Substitutions in a minibinder directed at a Spiroplasma BspA family protein

The target was a BspA family leucine-rich repeat surface protein from an unclassified Spiroplasma, possibly a single domain of it.

Target sequence: MFYGALSFNQNLSWNIINVRDMSSMFYGASLFNGNITNLLYDNNVTNMNNMFRNCLSFNQDISKWIVNDVTSMRCMFAGAVAFNQDISKWDTSKVVDMGYMFYKASLFNQNLSKWNVNEVLWHGWFAKNSGFENDPNKWPKFKN

The site lay in loops and included target R74, V96, Y100, the stretch from N118 to W125, and N144. The binder had 93 residues and faced this surface with helices 1 and 3.

Starting binder sequence: MSKRKVSRKEIREERRKYRRVLEGLKEDVEDMIREGLLKPSQVPEVEKLLKKAFKDYRDYFENAGNEEELEEAKSISREEMAELNRMLEEFAR

The two are predicted to dock like this:
């Protein structure tokens, strides 16, 4: 997990093309704030569950990541207390699970109301204890 | 282009997708209970809906062999998840 993240930087863009599952890649990496802004520029990733869960220091600009094939972002930023980058332009149209996505992301406060969440089935406590918990106008317009 | 029938591969892919969501949903509810985020009086209601969702997944998704049965299974699961979403939002107030 943390060890795998360090080794991942040694296996650059070619290995990324074949990676479909990045779940938990940085889970619990509490000191991690490495520059990965270009990591997912051209990829086939479908699973980002828990990717930055409990990354207490992470706040790198990942707004340019290509996420259009991702189907699950469950807990992706849960407990990521420093994260507050503008990811409002992410293509979320294939995501079906956003449960706990920003749970305890206490600084996160971006306007995600334009996210396409038509396919989202589960979003329990999406913003509980987040920086935008009390501003539901900034949340995706969940259909269910 | 004639109407294409749903393949066995497509049915399996949809079944897996919904199963993964249900498993994640179950983990989320279990975490809420473990962390004391649901009142003791609320736990039985959530557990009842969760059990029903898994039972209906077994009864409808695991037995779906064509497009009509698949869409029925998806509709049932979507409604059950929507009910859980609404219930948890109400409990958060």
């Amino acid at each position: 997990m943390f060890y795998g993240a360090l080794s991942f930087n040694q296996n650059l863009s070619w290995n990324i093309i074949n990676v479909r599952d990045m779940s938990s890649m940085f889970y619990g990496a509490s000191l991690f704030n490495g520059n990965i802004t270009n990591l997912l520029y051209d990829n086939n990733v479908t699973n980002m569950n828990n990717m930055f869960r409990n990354c207490l220091s992470f706040n790198q600009d990942i707004s340019k990541w290509i996420v259009n094939d991702v189907t699950s972002m469950r807990c992706m930023f849960a407990g990521a207390v420093a994260f507050n980058q503008d990811i409002s332009k992410w293509d979320t149209s294939k995501v079906v699970d956003m449960g706990y996505m920003f749970y305890k992301a206490s600084l996160f406060n971006q306007n995600l109301s334009k996210w396409n969440v038509n396919e989202v089935l589960w979003h329990g406590w999406f913003a509980k204890n987040s920086g935008f918990e009390n501003d539901p106008n900034k949340w995706p317009k969940f259909k269910n | 282009m004639s109407k294409r029938k749903v393949s066995r591969k497509e049915i399996r892919e949809e079944r897996r997708k919904y199963r993964r969501v249900l498993e994640g949903l179950k983990e989320d509810v279990e975490d809420m209970i473990r962390e004391g985020l649901l009142k003791p009086s609320q736990v039985p209601e959530v557990e009842k809906l969760l059990k029903k969702a898994f039972k209906d997944y077994r009864d409808y998704f695991e037995n779906a062999g064509n497009e009509e049965e698949l869409e029925e299974a998806k509709s049932i699961s979507r409604e059950e998840m929507a009910e859980l979403n609404r219930m948890l939002e109400e409990f958060a107030r």

All structures and outcomes below were computed rather than measured, and remain unverified predictions. Each variant was built on and compared with the incumbent, the best design up to that point. Substitutions always refer to the binder.

Under K55R, predicted affinity hardly moved. Neither lysine nor arginine at this helix 2 position held a steady contact with the target, and the starting design remained the incumbent.

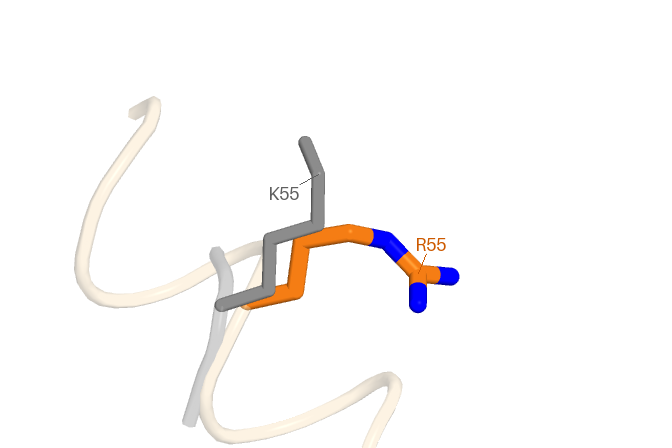
K55R, with no target residue near enough to draw; close-ups show old side chains in gray, new ones in orange and target residues in blue. Here and below, any dashes link polar atoms that lie close in one sampled model; the text follows the consensus of the predictions, so the two can differ.

For E27L/M81A/A82V, the predicted binding was far worse. In the incumbent, E27 on helix 1 formed a salt bridge with target R74, while M81 and A82 on helix 3 lay against target L121 and N144. The variant could not be placed reliably on the target. Removing a charge partner and shortening a hydrophobic side chain may both have contributed.

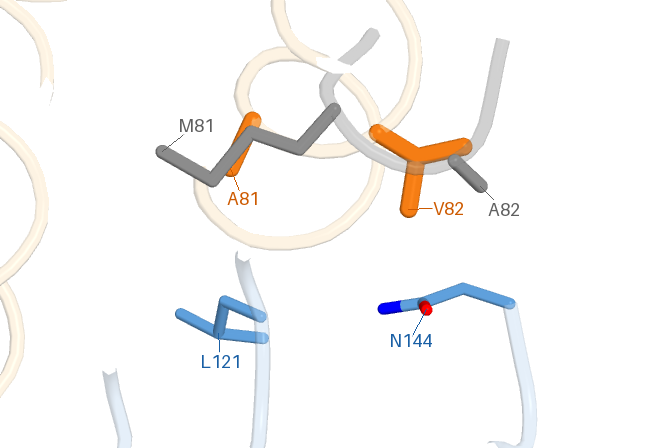
A82V and M81A, with target L121 and N144.

The R20E/E27N/N85E variant was modelled to bind much more weakly than the incumbent. Position 20 on helix 1 had no lasting contact in either form, and the neutral N27 only grazed target R74, without a salt bridge. On helix 3, E85 still touched target W122 and hydrogen-bonded to H123, but lost the asparagine's bonds to the backbone of L121 and H123. A carboxylate cannot donate hydrogen bonds as an amide does, which may explain part of the decline.

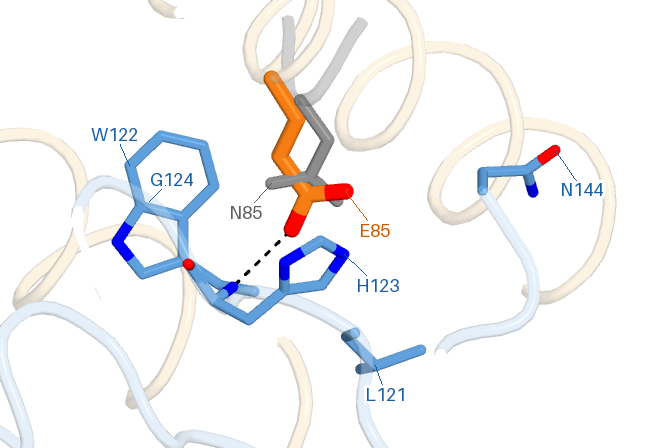
N85E, with target L121, W122, H123, G124 and N144.

According to the prediction, M32Y/E35M/N85S bound far worse than the incumbent. On helix 1, M32 had rested against target Y100 and W125, and E35 had only brushed Y103. Serine may have been too short to reproduce the hydrogen bonds of N85, but no dependable binding arrangement emerged, and the three effects could not be separated.

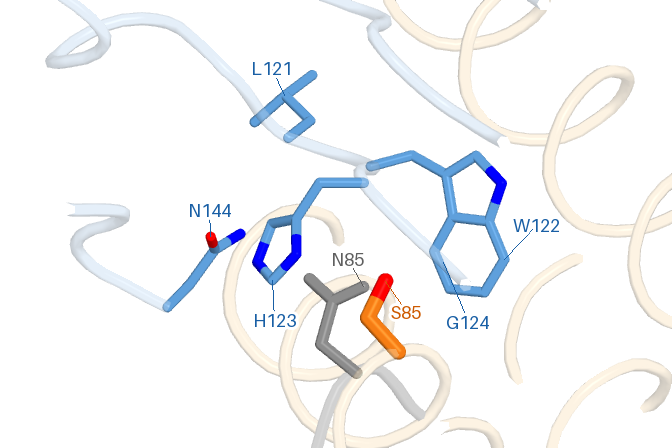
N85S, with the variant laid onto the earlier design's pose, beside target L121 through G124 and N144.

The affinity of the A82V variant was estimated to be lower than the incumbent's. Alanine had fitted against target N144, whereas valine scarcely reached it, suggesting that added bulk disturbed the fit of helix 3.

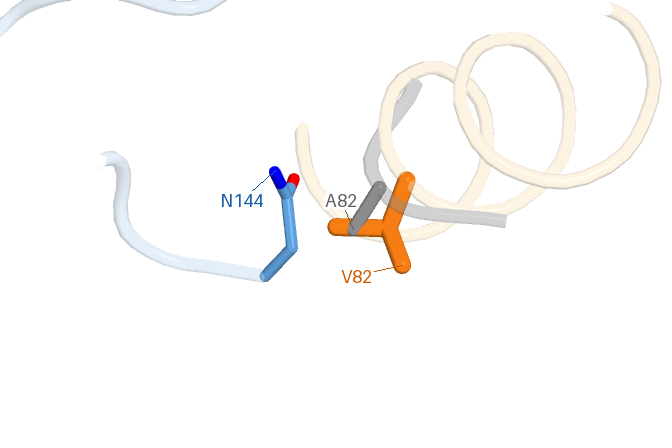
A82V, with target N144.

Under A82L, predicted affinity moved downward. Leucine contacted target K143 as well as N144, and binder R86 gained a hydrogen bond to the N144 backbone, but binder R78 came close to the similarly charged K143. With both larger side chains faring worse, position 82 appeared to suit a small residue.

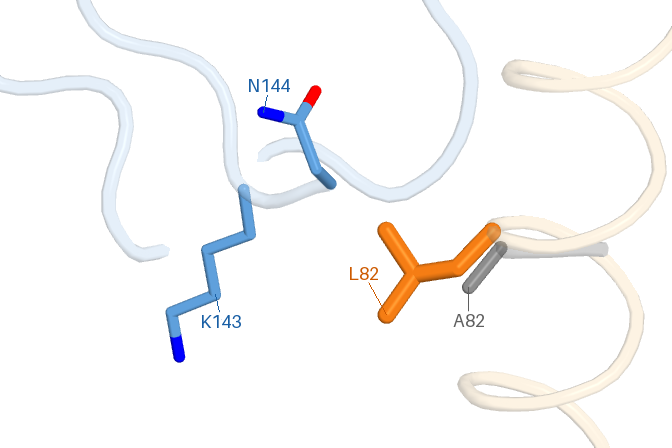
A82L, with target K143 and N144.

For L38I/L84Y/E89L, the forecast was much poorer binding. The loop residue L38 had leaned on target W125, a contact isoleucine did not keep. On helix 3, tyrosine largely gave up the packing of L84 against target W122, and position 89 exchanged a marginal contact with H123 for one with W125. Poorer coverage of these tryptophans was a plausible cause.

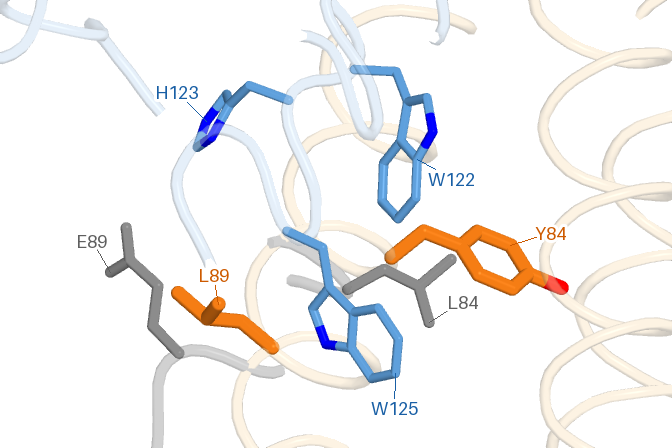
E89L and L84Y, with target W122, H123 and W125.

Binding of G24L/E35L/L84Y was computed to be far weaker than that of the incumbent. The backbone of G24 on helix 1 had hydrogen-bonded to target R74, E35 had been peripheral, and L84 had met target W122. The variant had no reliable placement, leaving the cause open. Both variants containing L84Y fared badly, although neither isolated it.

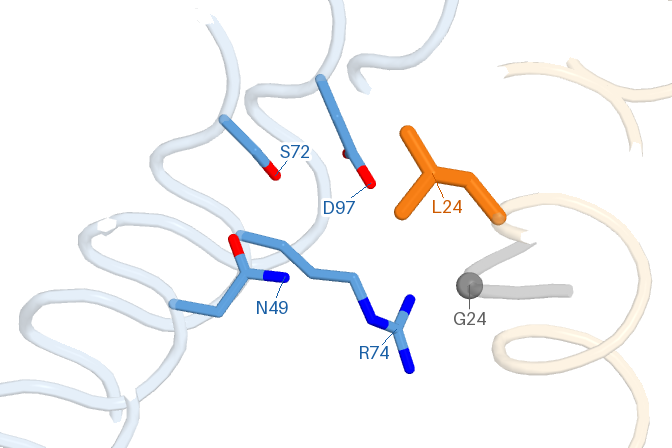
G24L, with target N49, S72, R74 and D97.

According to the prediction, L25I bound better, and it became the incumbent. Both side chains at this helix 1 position packed against target W122, while binder N85 lost its hydrogen bonds to L121 and H123 and now bonded to the G124 backbone. The branched isoleucine may have fitted the indole ring better, but the contacts alone did not explain the gain.

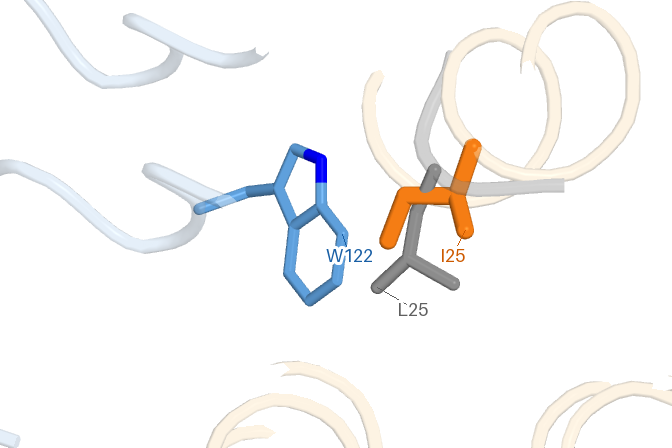
L25I, with target W122.

The affinity of Y18H was estimated to fall below that of the new incumbent. Histidine on helix 1 kept the tyrosine's contact with target L121, though its smaller, more polar ring may have covered the leucine less well.

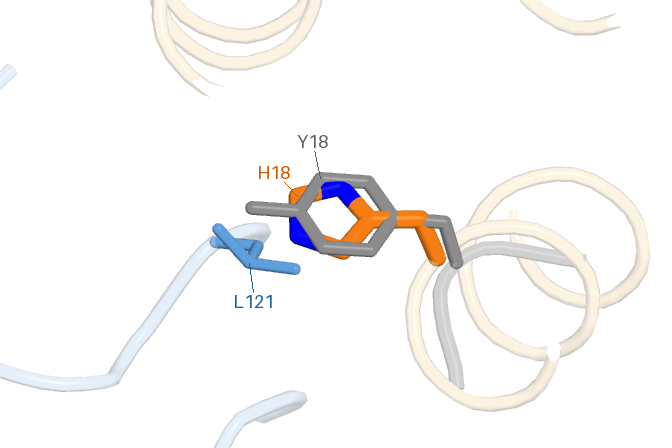
Y18H, with target L121.

Under R78M/L84W/E89A, predicted affinity dropped sharply. On helix 3, methionine retained little of the packing of R78 against target L121, tryptophan still met W122, and alanine lost the hydrogen bond that E89 now made to the W125 backbone. Binder N85 regained a bond to target H123, but the G24 bond to R74 and the packing of A92 against W125 disappeared. The decline could not be assigned to one substitution.

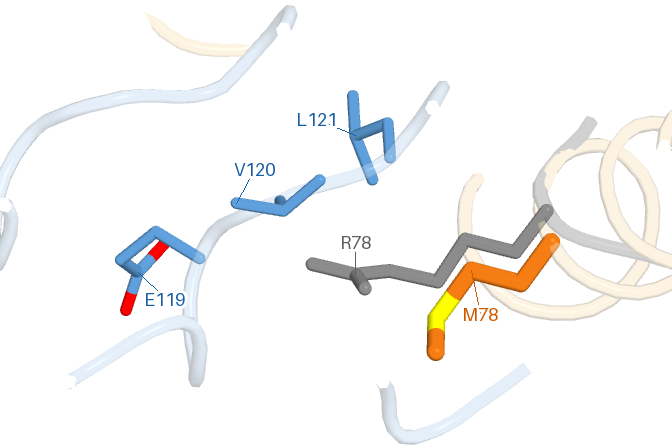
R78M, with target E119, V120 and L121.

In a word, the predicted effect of D31E was neutral. Either acid at this helix 1 position formed a salt bridge with target R53, so the extra length seemed to matter little. D31 was retained.

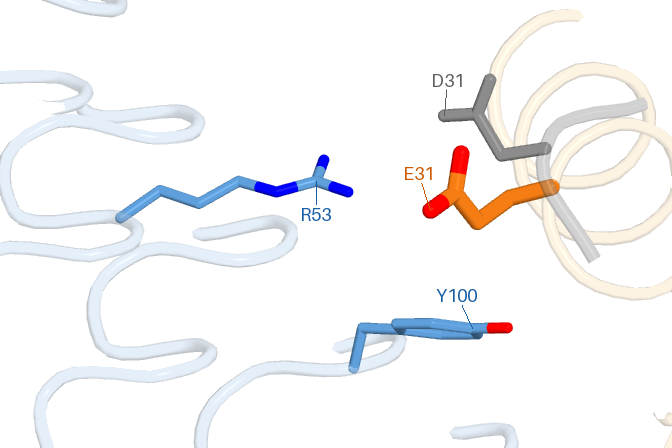
D31E, with target R53 and Y100.

The R16E/G24R/N85R variant was modelled to bind more strongly, and all three substitutions joined L25I in the incumbent. Position 16 on helix 1 stayed clear of the target. R24 lay against target R74 despite their shared charge, replacing the glycine's backbone hydrogen bond. R85 extended along target W122, H123 and G124, and hydrogen-bonded to H123 and the N144 backbone, while binder R78 gained bonds to the backbone of target N118 and V120. Against this, binder E27 and D31 lost their salt bridges, D28 left target Y100, and binder E14 approached the likewise acidic target E119. Arginine's reach and hydrogen-bond donors may have suited these loops, but no substitution was tested alone.

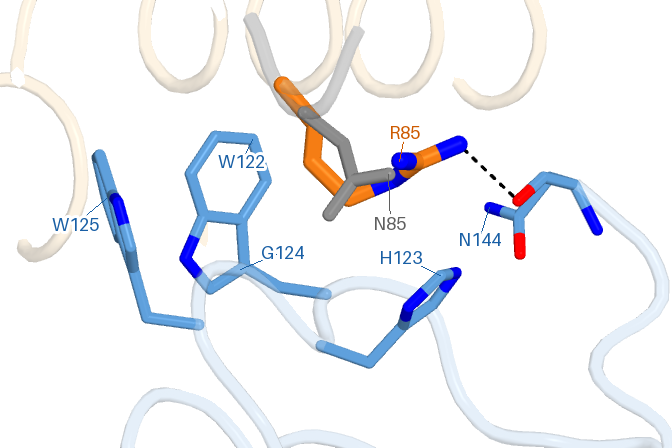
N85R, with target W122, H123, G124, W125 and N144.

According to the prediction, M81I bound about as well as the incumbent, and it was not adopted. Its packing shifted from target L121 to W122, perhaps offsetting the loss of contacts from binder V21 to V96, R78 to V120 and L84 to W122.

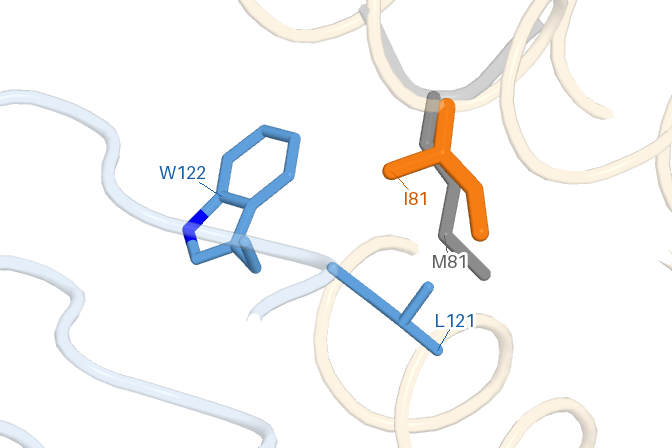
M81I, with target L121 and W122.

The affinity of Y18H/K48A/R93Q was estimated to be close to that of the incumbent, which stayed in place. H18 still met target L121, position 48 on helix 2 made no steady contact, and the terminal residue 93 only skimmed target K128 in either form. Binder V21 gained packing against target W122. The earlier cost of Y18H was not evident here, so it may have depended on the surrounding sequence.

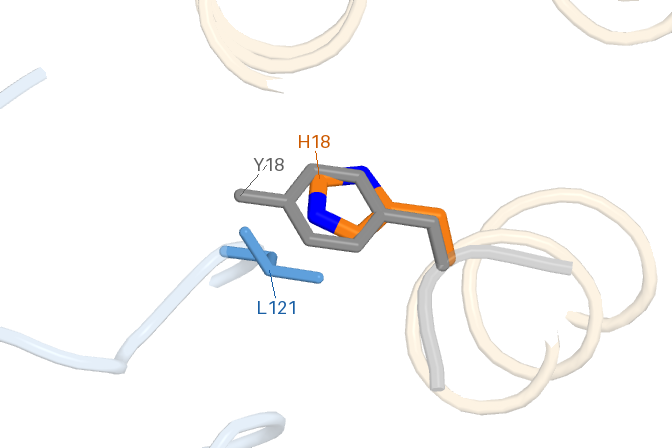
Y18H, with target L121.

Under Y18H/K48A/A92V, predicted affinity was essentially unchanged, and the variant was not carried forward. Positions 18 and 48 behaved as before, and V21 again reached target W122. In the terminal loop, A92 had been at the fringe of target W125, whereas V92 packed against it and formed a backbone hydrogen bond. These added contacts brought no net advantage in this combination.

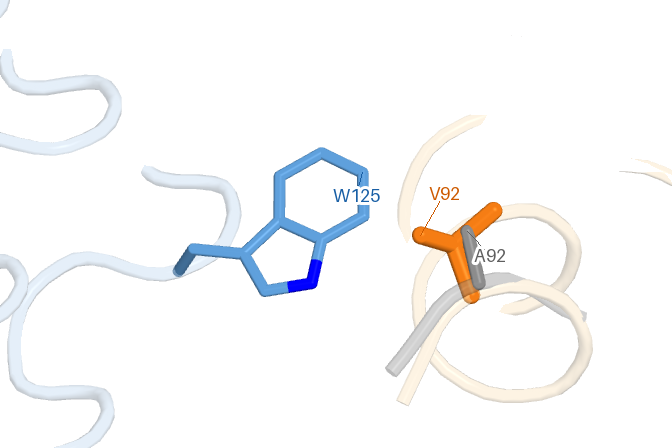
A92V, with target W125.

The best design overall was R16E/G24R/L25I/N85R, which had a confidently modelled interface and was predicted to bind far better than the starting design.

Final binder sequence: MSKRKVSRKEIREEREKYRRVLERIKEDVEDMIREGLLKPSQVPEVEKLLKKAFKDYRDYFENAGNEEELEEAKSISREEMAELRRMLEEFAR

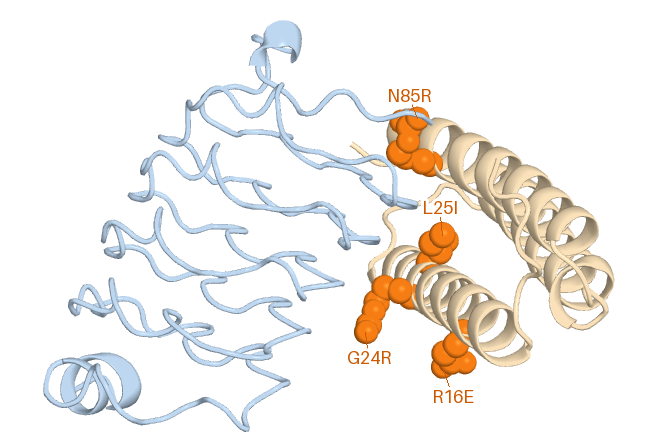
The final complex, with the target in pale blue, the binder in pale orange and side chains that differ from the start as orange spheres.

The predictions favored hydrophobic coverage of the target's loops. Binder Y18, V21 and M81 covered target L121, binder I25, L84 and L88 covered W122, and binder M32 and L88 covered W125. Isoleucine was preferred to leucine at position 25, and position 81 tolerated it. Around this core, the favored design paired binder D28 with target R74 and binder K17 with target E119, set R24 against R74, and used R78, R85 and E89 to hydrogen-bond to the target backbone. The predictions argued against enlarging A82 and, depending on context, against histidine at position 18. Aromatic residues at position 84, serine or glutamate at 85, and removal of R78 or E89 appeared only in combinations that fared much worse, and so warranted caution without being individually implicated.